# Comparing minibinder variants against a Planctomycetaceae carboxypeptidase regulatory-like protein

The target was a carboxypeptidase regulatory-like domain-containing protein from Planctomycetaceae, possibly just one domain of it. The binding site spanned a strand surface, neighbouring loops and a short helix, with a mix of hydrophobic and charged side chains.

Target sequence: MLPSYNTTAFHLCLLLLIALSGCNSSNTPEIPLAPVAGTVMADGQPVVKAMVTFFPNGDTIGKPSFGLTDEKGHYELNFVDDRKGCLPGKHLVTISKFAQPDGSPFPKDMAPEMQTANGIEHIPARFSSSQQTKLYAEVSAEGGQFPFEISLK

The starting design, a helical minibinder of 71 residues: VSEFDRAHDKFLEYYAEAGSPAFHNLVFLDEEVMRLMKIVKNDPDPRVAREAREKLERRMEVYARMLKARQ

The predicted pose of the binder on its target:
């Protein structure tokens, strides 16, 4: 599925492009990151422990940023190298919560095999699939707040 | 090529192999993965960083294999 979608090829190409940019002189140049935070609400309730991912889109070249929502639905983005923020520019946004069927997080010590076997995606594909999402963000160099209100219905 | 860069390249490989956005979620929700990733990026001893990278990659491989099998 992912390899057949422009986002998957885009994701791999962007990461390869950054790695190939090592031809510059050493490592990939450090790109200034914009601080981005926000909230995720579903039908008036915070969406807890959901992963918000900003994928560079259109003319934006680079690697994605992501953040996990807390108990109030608040997230802050980290770039793939663990720095705070994301690249300035247009992004395609997914919101995903892969968790136990009752919505609770996996126990801390649960083996990866059990998490994968037991888990389900709680966020509809129209928000969680990079192939279907219609959520976008235009991130300025100054960053900002990007709240999302979704419907689980 | 740093150990962190190797781990990142492997993450991308497994992400593509898994064929599912759940891979991204599971990896970054896994506290052990995140602990190992910090060691890989930050530990000054290259042997410690390499061992952490190898453990990290084995753990990511499980997620990718299991998600692919669910397809």
């Amino acid at each position: 599925m992912l390899p057949s979608y422009n986002t998957t090829a885009f994701h791999l190409c962007l990461l390869l492009l950054i790695a190939l940019s090592g031809c510059n002189s050493s490592n990939t140049p450090e790109i200034p990151l914009a601080p981005v935070a926000g909230t995720v609400m579903a039908d008036g309730q915070p969406v807890v422990k959901a992963m918000v991912t900003f994928f560079p889109n259109g003319d934006t070249i680079g690697k994605p940023s992501f953040g996990l929502t807390d108990e109030k639905g608040h997230y802050e983005l980290n770039f793939v190298d663990d720095r705070k923020g994301c690249l300035p520019g247009k992004h395609l946004v997914t919101i995903s919560k892969f968790a136990q069927p009752d919505g609770s997080p996996f126990p801390k010590d649960m083996a990866p095999e059990m998490q994968t076997a037991n888990g389900i995606e709680h966020i509809p594909a129209r928000f969680s699939s990079s192939q279907q999402t219609k959520l976008y963000a235009e991130v300025s160099a100054e960053g900002g707040q990007f709240p999302f209100e979704i419907s689980l219905k | 090529v740093s150990e962190f860069d190797r781990a990142h390249d492997k993450f991308l490989e497994y992400y593509a192999e898994a064929g599912s956005p759940a891979f991204h979620n599971l990896v970054f929700l896994d506290e052990e993965v995140m602990r190992l990733m910090k060691i890989v990026k930050n530990d000054p001893d290259p042997r410690v960083a390499r061992e952490a990278r190898e453990k990290l990659e084995r753990r990511m491989e499980v997620y990718a294999r299991m998600l692919k099998a669910r397809q």

All structures and binding effects here came from computation, not measurement. Each trial applied one or more swaps to the running best, initially the starting design, and was compared with it. Swaps always refer to binder residues.

## Trial 1: Arg70→Thr

Owing to Arg70→Thr, the complex was predicted to weaken greatly. Arg70, on binder helix 4, had hydrogen-bonded to the backbone of target Thr116 and Gly119. Threonine was probably too short to do the same, although the variant could not be placed reliably enough to check. The swap was dropped.

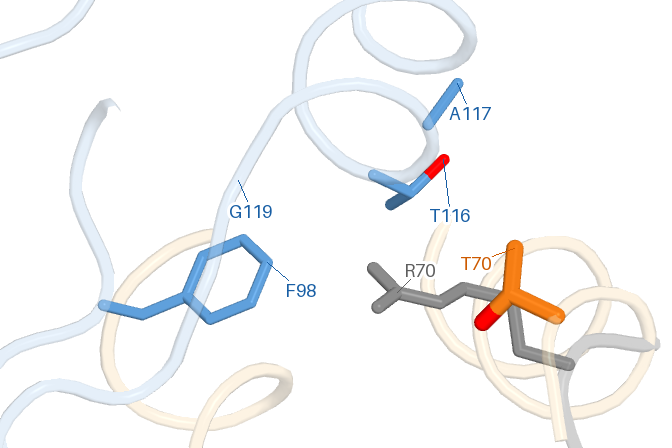
Arg70→Thr near target Phe98, Thr116, Ala117 and Gly119, with the old side chain gray, the new one orange and target residues blue. Each close-up shows one of several predicted models, with close polar atoms joined by dashes; the description keeps to bonds found in a majority of the models.

## Trial 2: Glu31→Lys

The binder bearing Glu31→Lys underperformed the running best in the predictions. Glu31, on binder helix 3, had rested against target Lys108. Repulsion between lysines was a possible cause in this background, but there was no trustworthy pose to support it. Glutamate stayed.

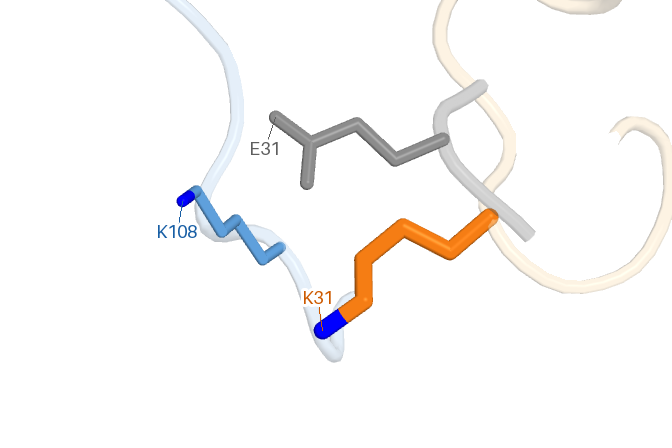
Glu31→Lys beside target Lys108.

## Trial 3: Glu31→Ile

The Glu31→Ile variant was predicted to bind the target worse and was also set aside. Its placement was uncertain too. Since isoleucine is neutral, the result suggested that losing the acid near target Lys108 could hurt the starting design even without repulsion.

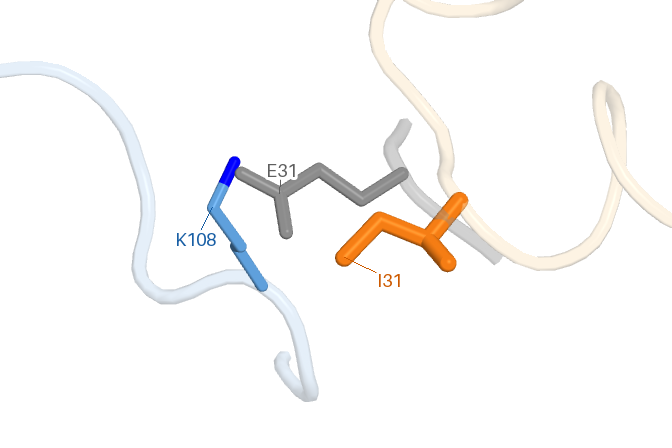
Glu31→Ile beside target Lys108.

## Trial 4: Phe4→Ser + Tyr63→Phe

With Phe4→Ser + Tyr63→Phe, the modelled complex held together about as before, and neither swap was kept. On binder helix 1, serine gave up phenylalanine's contact with target Asp81. On helix 4, Phe63 still lay against target Pro112 and Gln115 but lacked the hydroxyl that had hydrogen-bonded to Gln115.

The binder also moved, and its Asp30 picked up a hydrogen bond to that glutamine, which may have offset the loss.

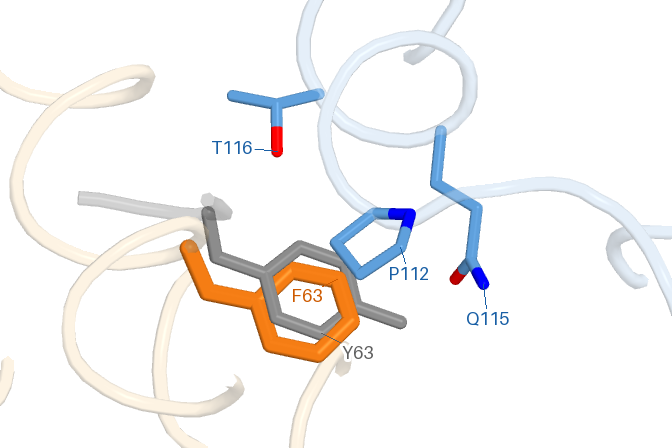
Tyr63→Phe with target Pro112, Gln115 and Thr116.

## Trial 5: His24→Pro

The binder bearing His24→Pro was predicted to outperform the running best by a wide margin, and replaced it. His24, on binder helix 2, had contacted Met51, Thr53 and Phe66 on the target's strands. Proline kept only Met51 and Phe66.

Elsewhere, binder Asp9 gained a salt bridge to target Lys63 and binder Phe11 reached target Phe66, while binder Asn25 lost a hydrogen bond to target Ser96. A nonpolar residue plausibly suited this hydrophobic patch better than histidine and let helix 1 settle against the target.

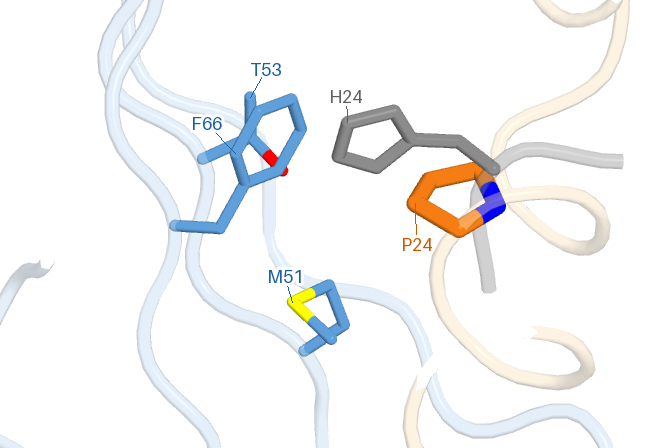
His24→Pro with target Met51, Thr53 and Phe66.

## Trial 6: His8→Trp + Arg70→Thr

Owing to His8→Trp + Arg70→Thr, the computed complex weakened, so the pair was discarded. On binder helix 1, His8 had touched target Val80 and Asp81, whereas tryptophan met Lys63 and Val80. Thr70 only grazed target Thr116, giving up arginine's backbone hydrogen bonds and its contact with target Phe98.

The pose changed, and the bridge from binder Asp9 to target Lys63 disappeared. Trial 1 made Thr70 the likelier cause, but tryptophan's own effect was not isolated.

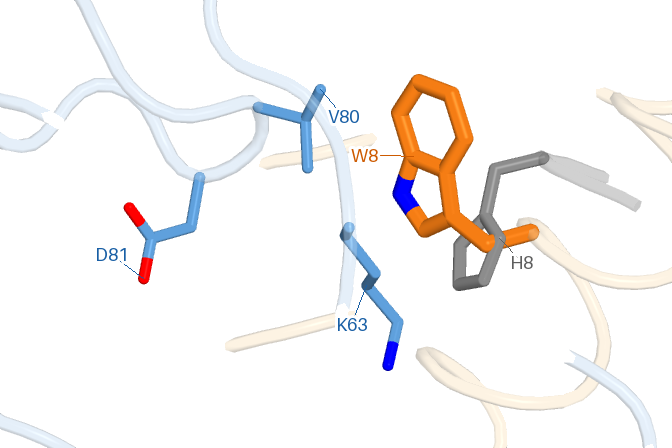
His8→Trp with target Lys63, Val80 and Asp81.

## Trial 7: His8→Ile + Pro21→Asp + Tyr63→Leu

The His8→Ile + Pro21→Asp + Tyr63→Leu variant was expected to bind worse and was not carried forward. Ile8 preserved the contacts with target Val80 and Asp81. Asp21, on binder helix 2, traded target Ser96 and Ser128 for Ser129 and Ser130, hydrogen-bonding to the last.

Leu63 kept target Pro112 but lost Gln115 and Thr116. Removing the aromatic ring may have cost more than the new hydrogen bonds returned, though any of the swaps could have contributed.

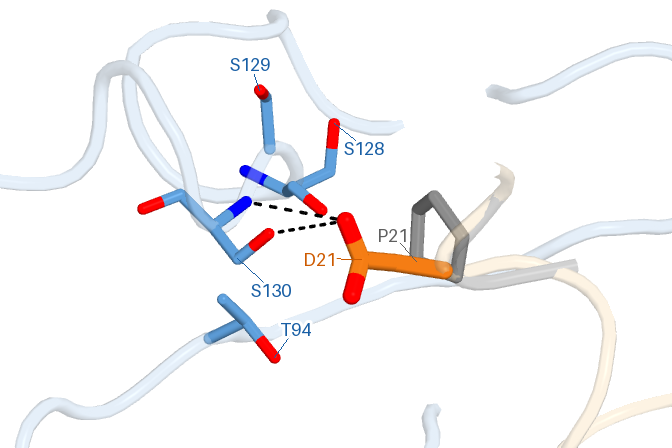
Pro21→Asp near target Thr94, Ser128, Ser129 and Ser130, with the old binder overlaid on the new pose.

## Trial 8: Glu31→Lys

The binder bearing Glu31→Lys, now alongside Pro24, performed like the running best in the predictions. Lysine still touched target Lys108, but a salt bridge gave way to neighbouring positive charges. The contacts did not explain why this was tolerated here and not in trial 2; perhaps the improved interface depended less on this position. Glu31 was retained.

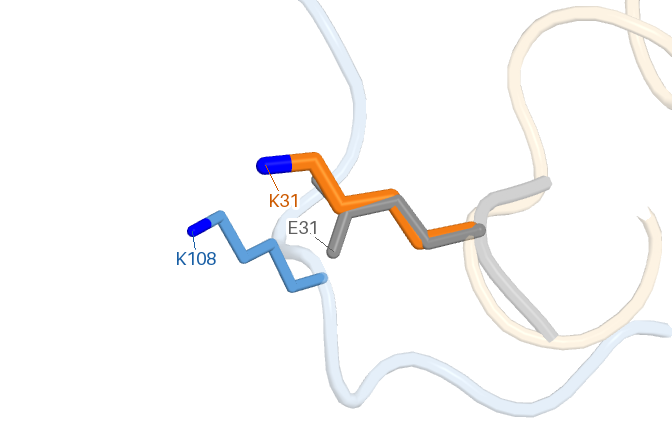
Glu31→Lys next to target Lys108.

## Trial 9: Arg70→His

The Arg70→His variant had weaker predicted binding and was dropped. Histidine merely skimmed target Thr116, Ala117 and Gly119, without arginine's backbone hydrogen bonds or its contact with target Phe98. Histidine can donate hydrogen bonds, so the shortfall probably lay in reach and geometry.

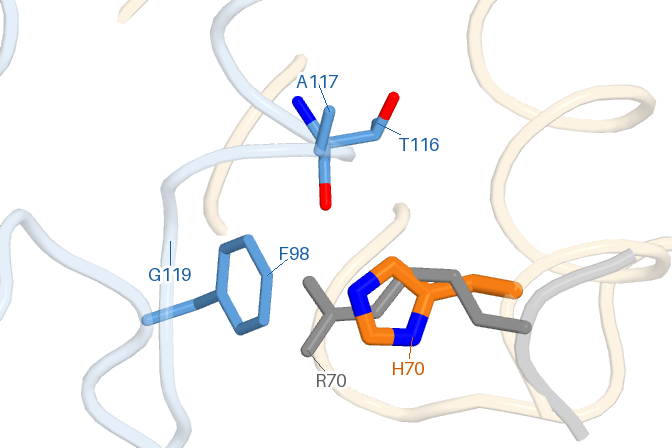
Arg70→His with target Phe98, Thr116, Ala117 and Gly119.

## Trial 10: Leu29→Gln + Val62→Arg

Owing to Leu29→Gln + Val62→Arg, the modelled complex strengthened, and both swaps joined the running best. Gln29, on binder helix 2, leaned on target Leu68 as leucine had. Arg62, on helix 4, kept valine's contacts with target Pro112 and Glu113 and added a salt bridge to Glu113, which binder Arg65 now bridged as well.

Charge pairing with the target helix was an attractive explanation, but neither swap was tested alone.

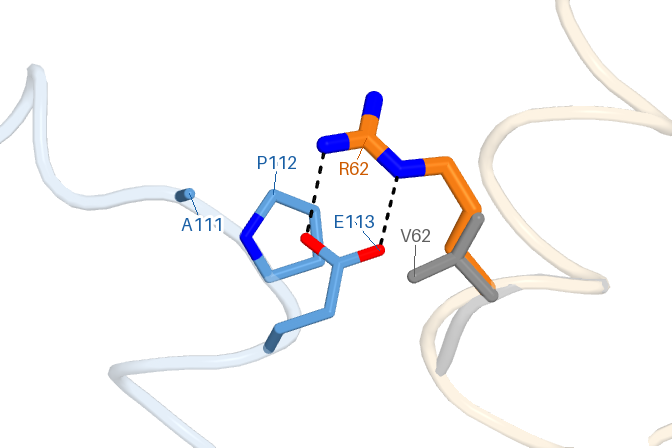
Val62→Arg near target Ala111, Pro112 and Glu113, with the old binder superimposed on the new pose.

## Trial 11: His8→Val + Met66→Gly + Leu67→Met

The binder bearing His8→Val + Met66→Gly + Leu67→Met was computed to outperform the running best, and all three swaps went forward. Val8 took over histidine's contacts with target Val80 and Asp81. On binder helix 4, Gly66 lost target Glu113 and scarcely reached Thr116, while Met67 kept Thr116 and added target Phe98.

Binder Arg70 also gained a hydrogen bond to the backbone of target Ala117. Redistributing bulk may have seated helix 4 better, though the credit could not be assigned to one swap.

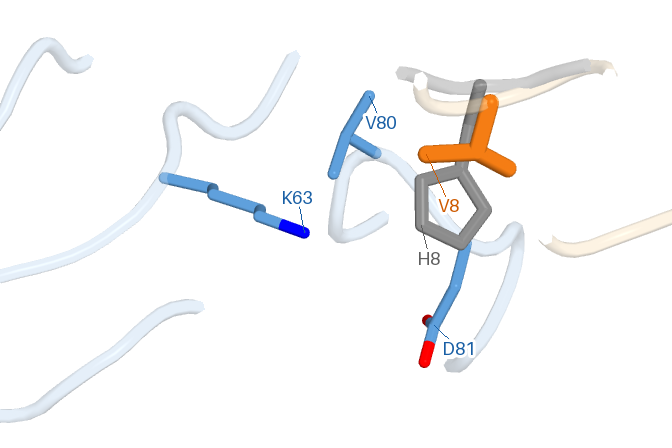
His8→Val with target Lys63, Val80 and Asp81.

## Trial 12: Phe4→Lys

The Phe4→Lys variant was predicted to bind about as well, so Phe4 stayed. Phenylalanine had rested on target Asp81, whereas lysine only brushed it and formed no salt bridge despite the opposite charge. Together with trial 4, this suggested that the position contributed little.

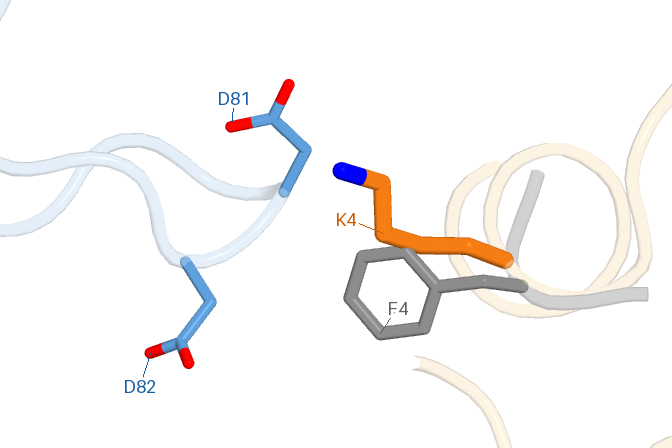
Phe4→Lys near target Asp81 and Asp82.

## Trial 13: Phe11→Arg + Gln29→Lys

Owing to Phe11→Arg + Gln29→Lys, the predicted complex weakened sharply, and the pair was rejected. Phe11, on binder helix 1, had nestled against target Phe66 and Val80, while arginine offered only a hydrogen bond to the Val80 backbone. Lys29 kept target Leu68 and added a hydrogen bond to the backbone of target Lys49.

The salt bridge between binder Lys41 and target Asp82 also vanished. Putting a charge in place of hydrophobic packing at position 11 seemed the likelier problem, but the swaps were not separated.

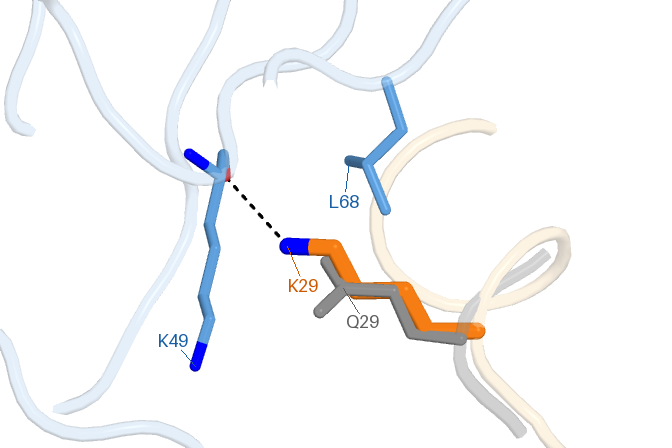
Gln29→Lys with target Lys49 and Leu68.

## Trial 14: Leu26→His

The binder bearing Leu26→His fell far below the running best in predicted binding, so leucine stayed. Leu26, on binder helix 2, had sat against target Phe98 and Phe106. Histidine kept both, reached target Gln115 and Thr116, and hydrogen-bonded to Gln115, while binder Asn25 lost its bond to the backbone of target Ser96.

The added contacts probably could not repay the cost of stripping water from a polar ring in this aromatic patch.

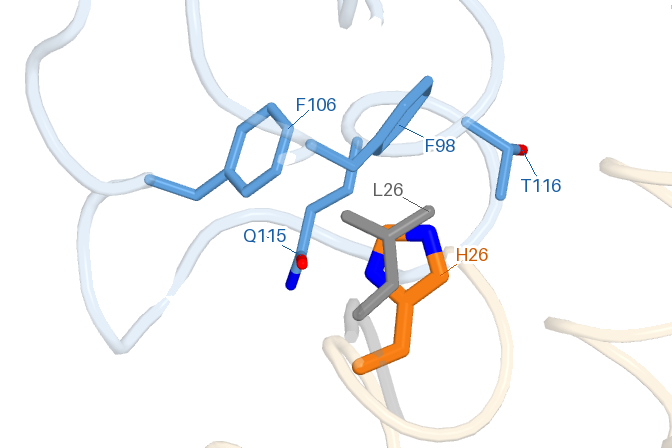
Leu26→His with target Phe98, Phe106, Gln115 and Thr116.

## Trial 15: Arg70→Asp

The Arg70→Asp variant bound worse in the predictions and was dropped. Aspartate made only glancing contact with target Thr116 and Ala117, and binder positions 67 and 70 both lost target Phe98. Short and negatively charged, it was presumably unable to replace arginine as a donor to the target backbone.

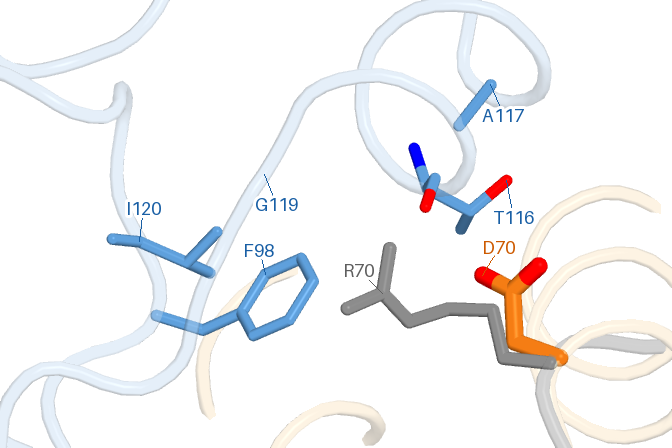
Arg70→Asp with target Phe98, Thr116, Ala117, Gly119 and Ile120.

## Trial 16: Phe4→Leu + Pro24→Leu

With Phe4→Leu + Pro24→Leu, the complex was predicted to stay about as strong, leaving the running best unchanged. Leu4 hardly reached target Asp81. Leu24 kept target Met51 and Phe66 and regained Thr53. This hinted that the gain in trial 5 reflected nonpolar character more than proline's ring, although the accompanying swap left some doubt.

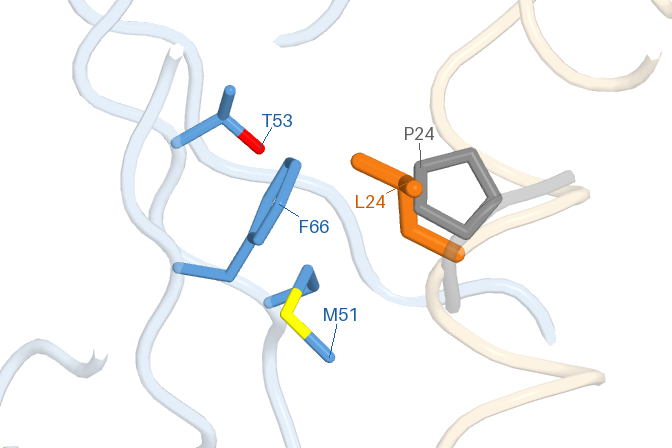
Pro24→Leu with target Met51, Thr53 and Phe66.

## The overall best design

The trial 11 variant finished as the running best, far ahead of the start in predicted binding and with a confidently modelled interface. It carried His8→Val + His24→Pro + Leu29→Gln + Val62→Arg + Met66→Gly + Leu67→Met.

Final sequence: VSEFDRAVDKFLEYYAEAGSPAFPNLVFQDEEVMRLMKIVKNDPDPRVAREAREKLERRMERYARGMKARQ

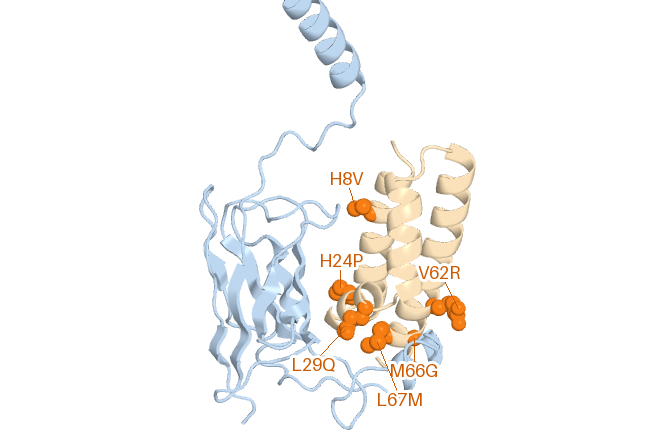
The whole final complex, with the target pale blue, the binder pale orange and side chains that differ from the start as orange spheres.

## What this target wants from a binder

The predictions favored a nonpolar centre: proline, or apparently leucine, at binder position 24 against target Met51 and Phe66, and leucine at 26 against target Phe98 and Phe106. They also consistently favored binder Arg70, a long hydrogen-bond donor to the backbone of target Thr116, Ala117 and Gly119.

Combined swaps gave less direct support to binder Phe11 against target Phe66 and Val80, binder Arg62 opposite target Glu113, and an aromatic residue at binder position 63 beside target Pro112 and Gln115. Binder Val8, Gly66 and Met67 were favored as a group. Binder position 4 appeared permissive, while Glu31 was the safer partner for target Lys108, though its value depended on the background.

The predictions argued against histidine at binder position 24 or 26, shorter replacements for Arg70 and, more tentatively, a charge at position 11. Around the target's phenylalanines, they favored keeping hydrophobic side chains over exchanging them for new hydrogen bonds.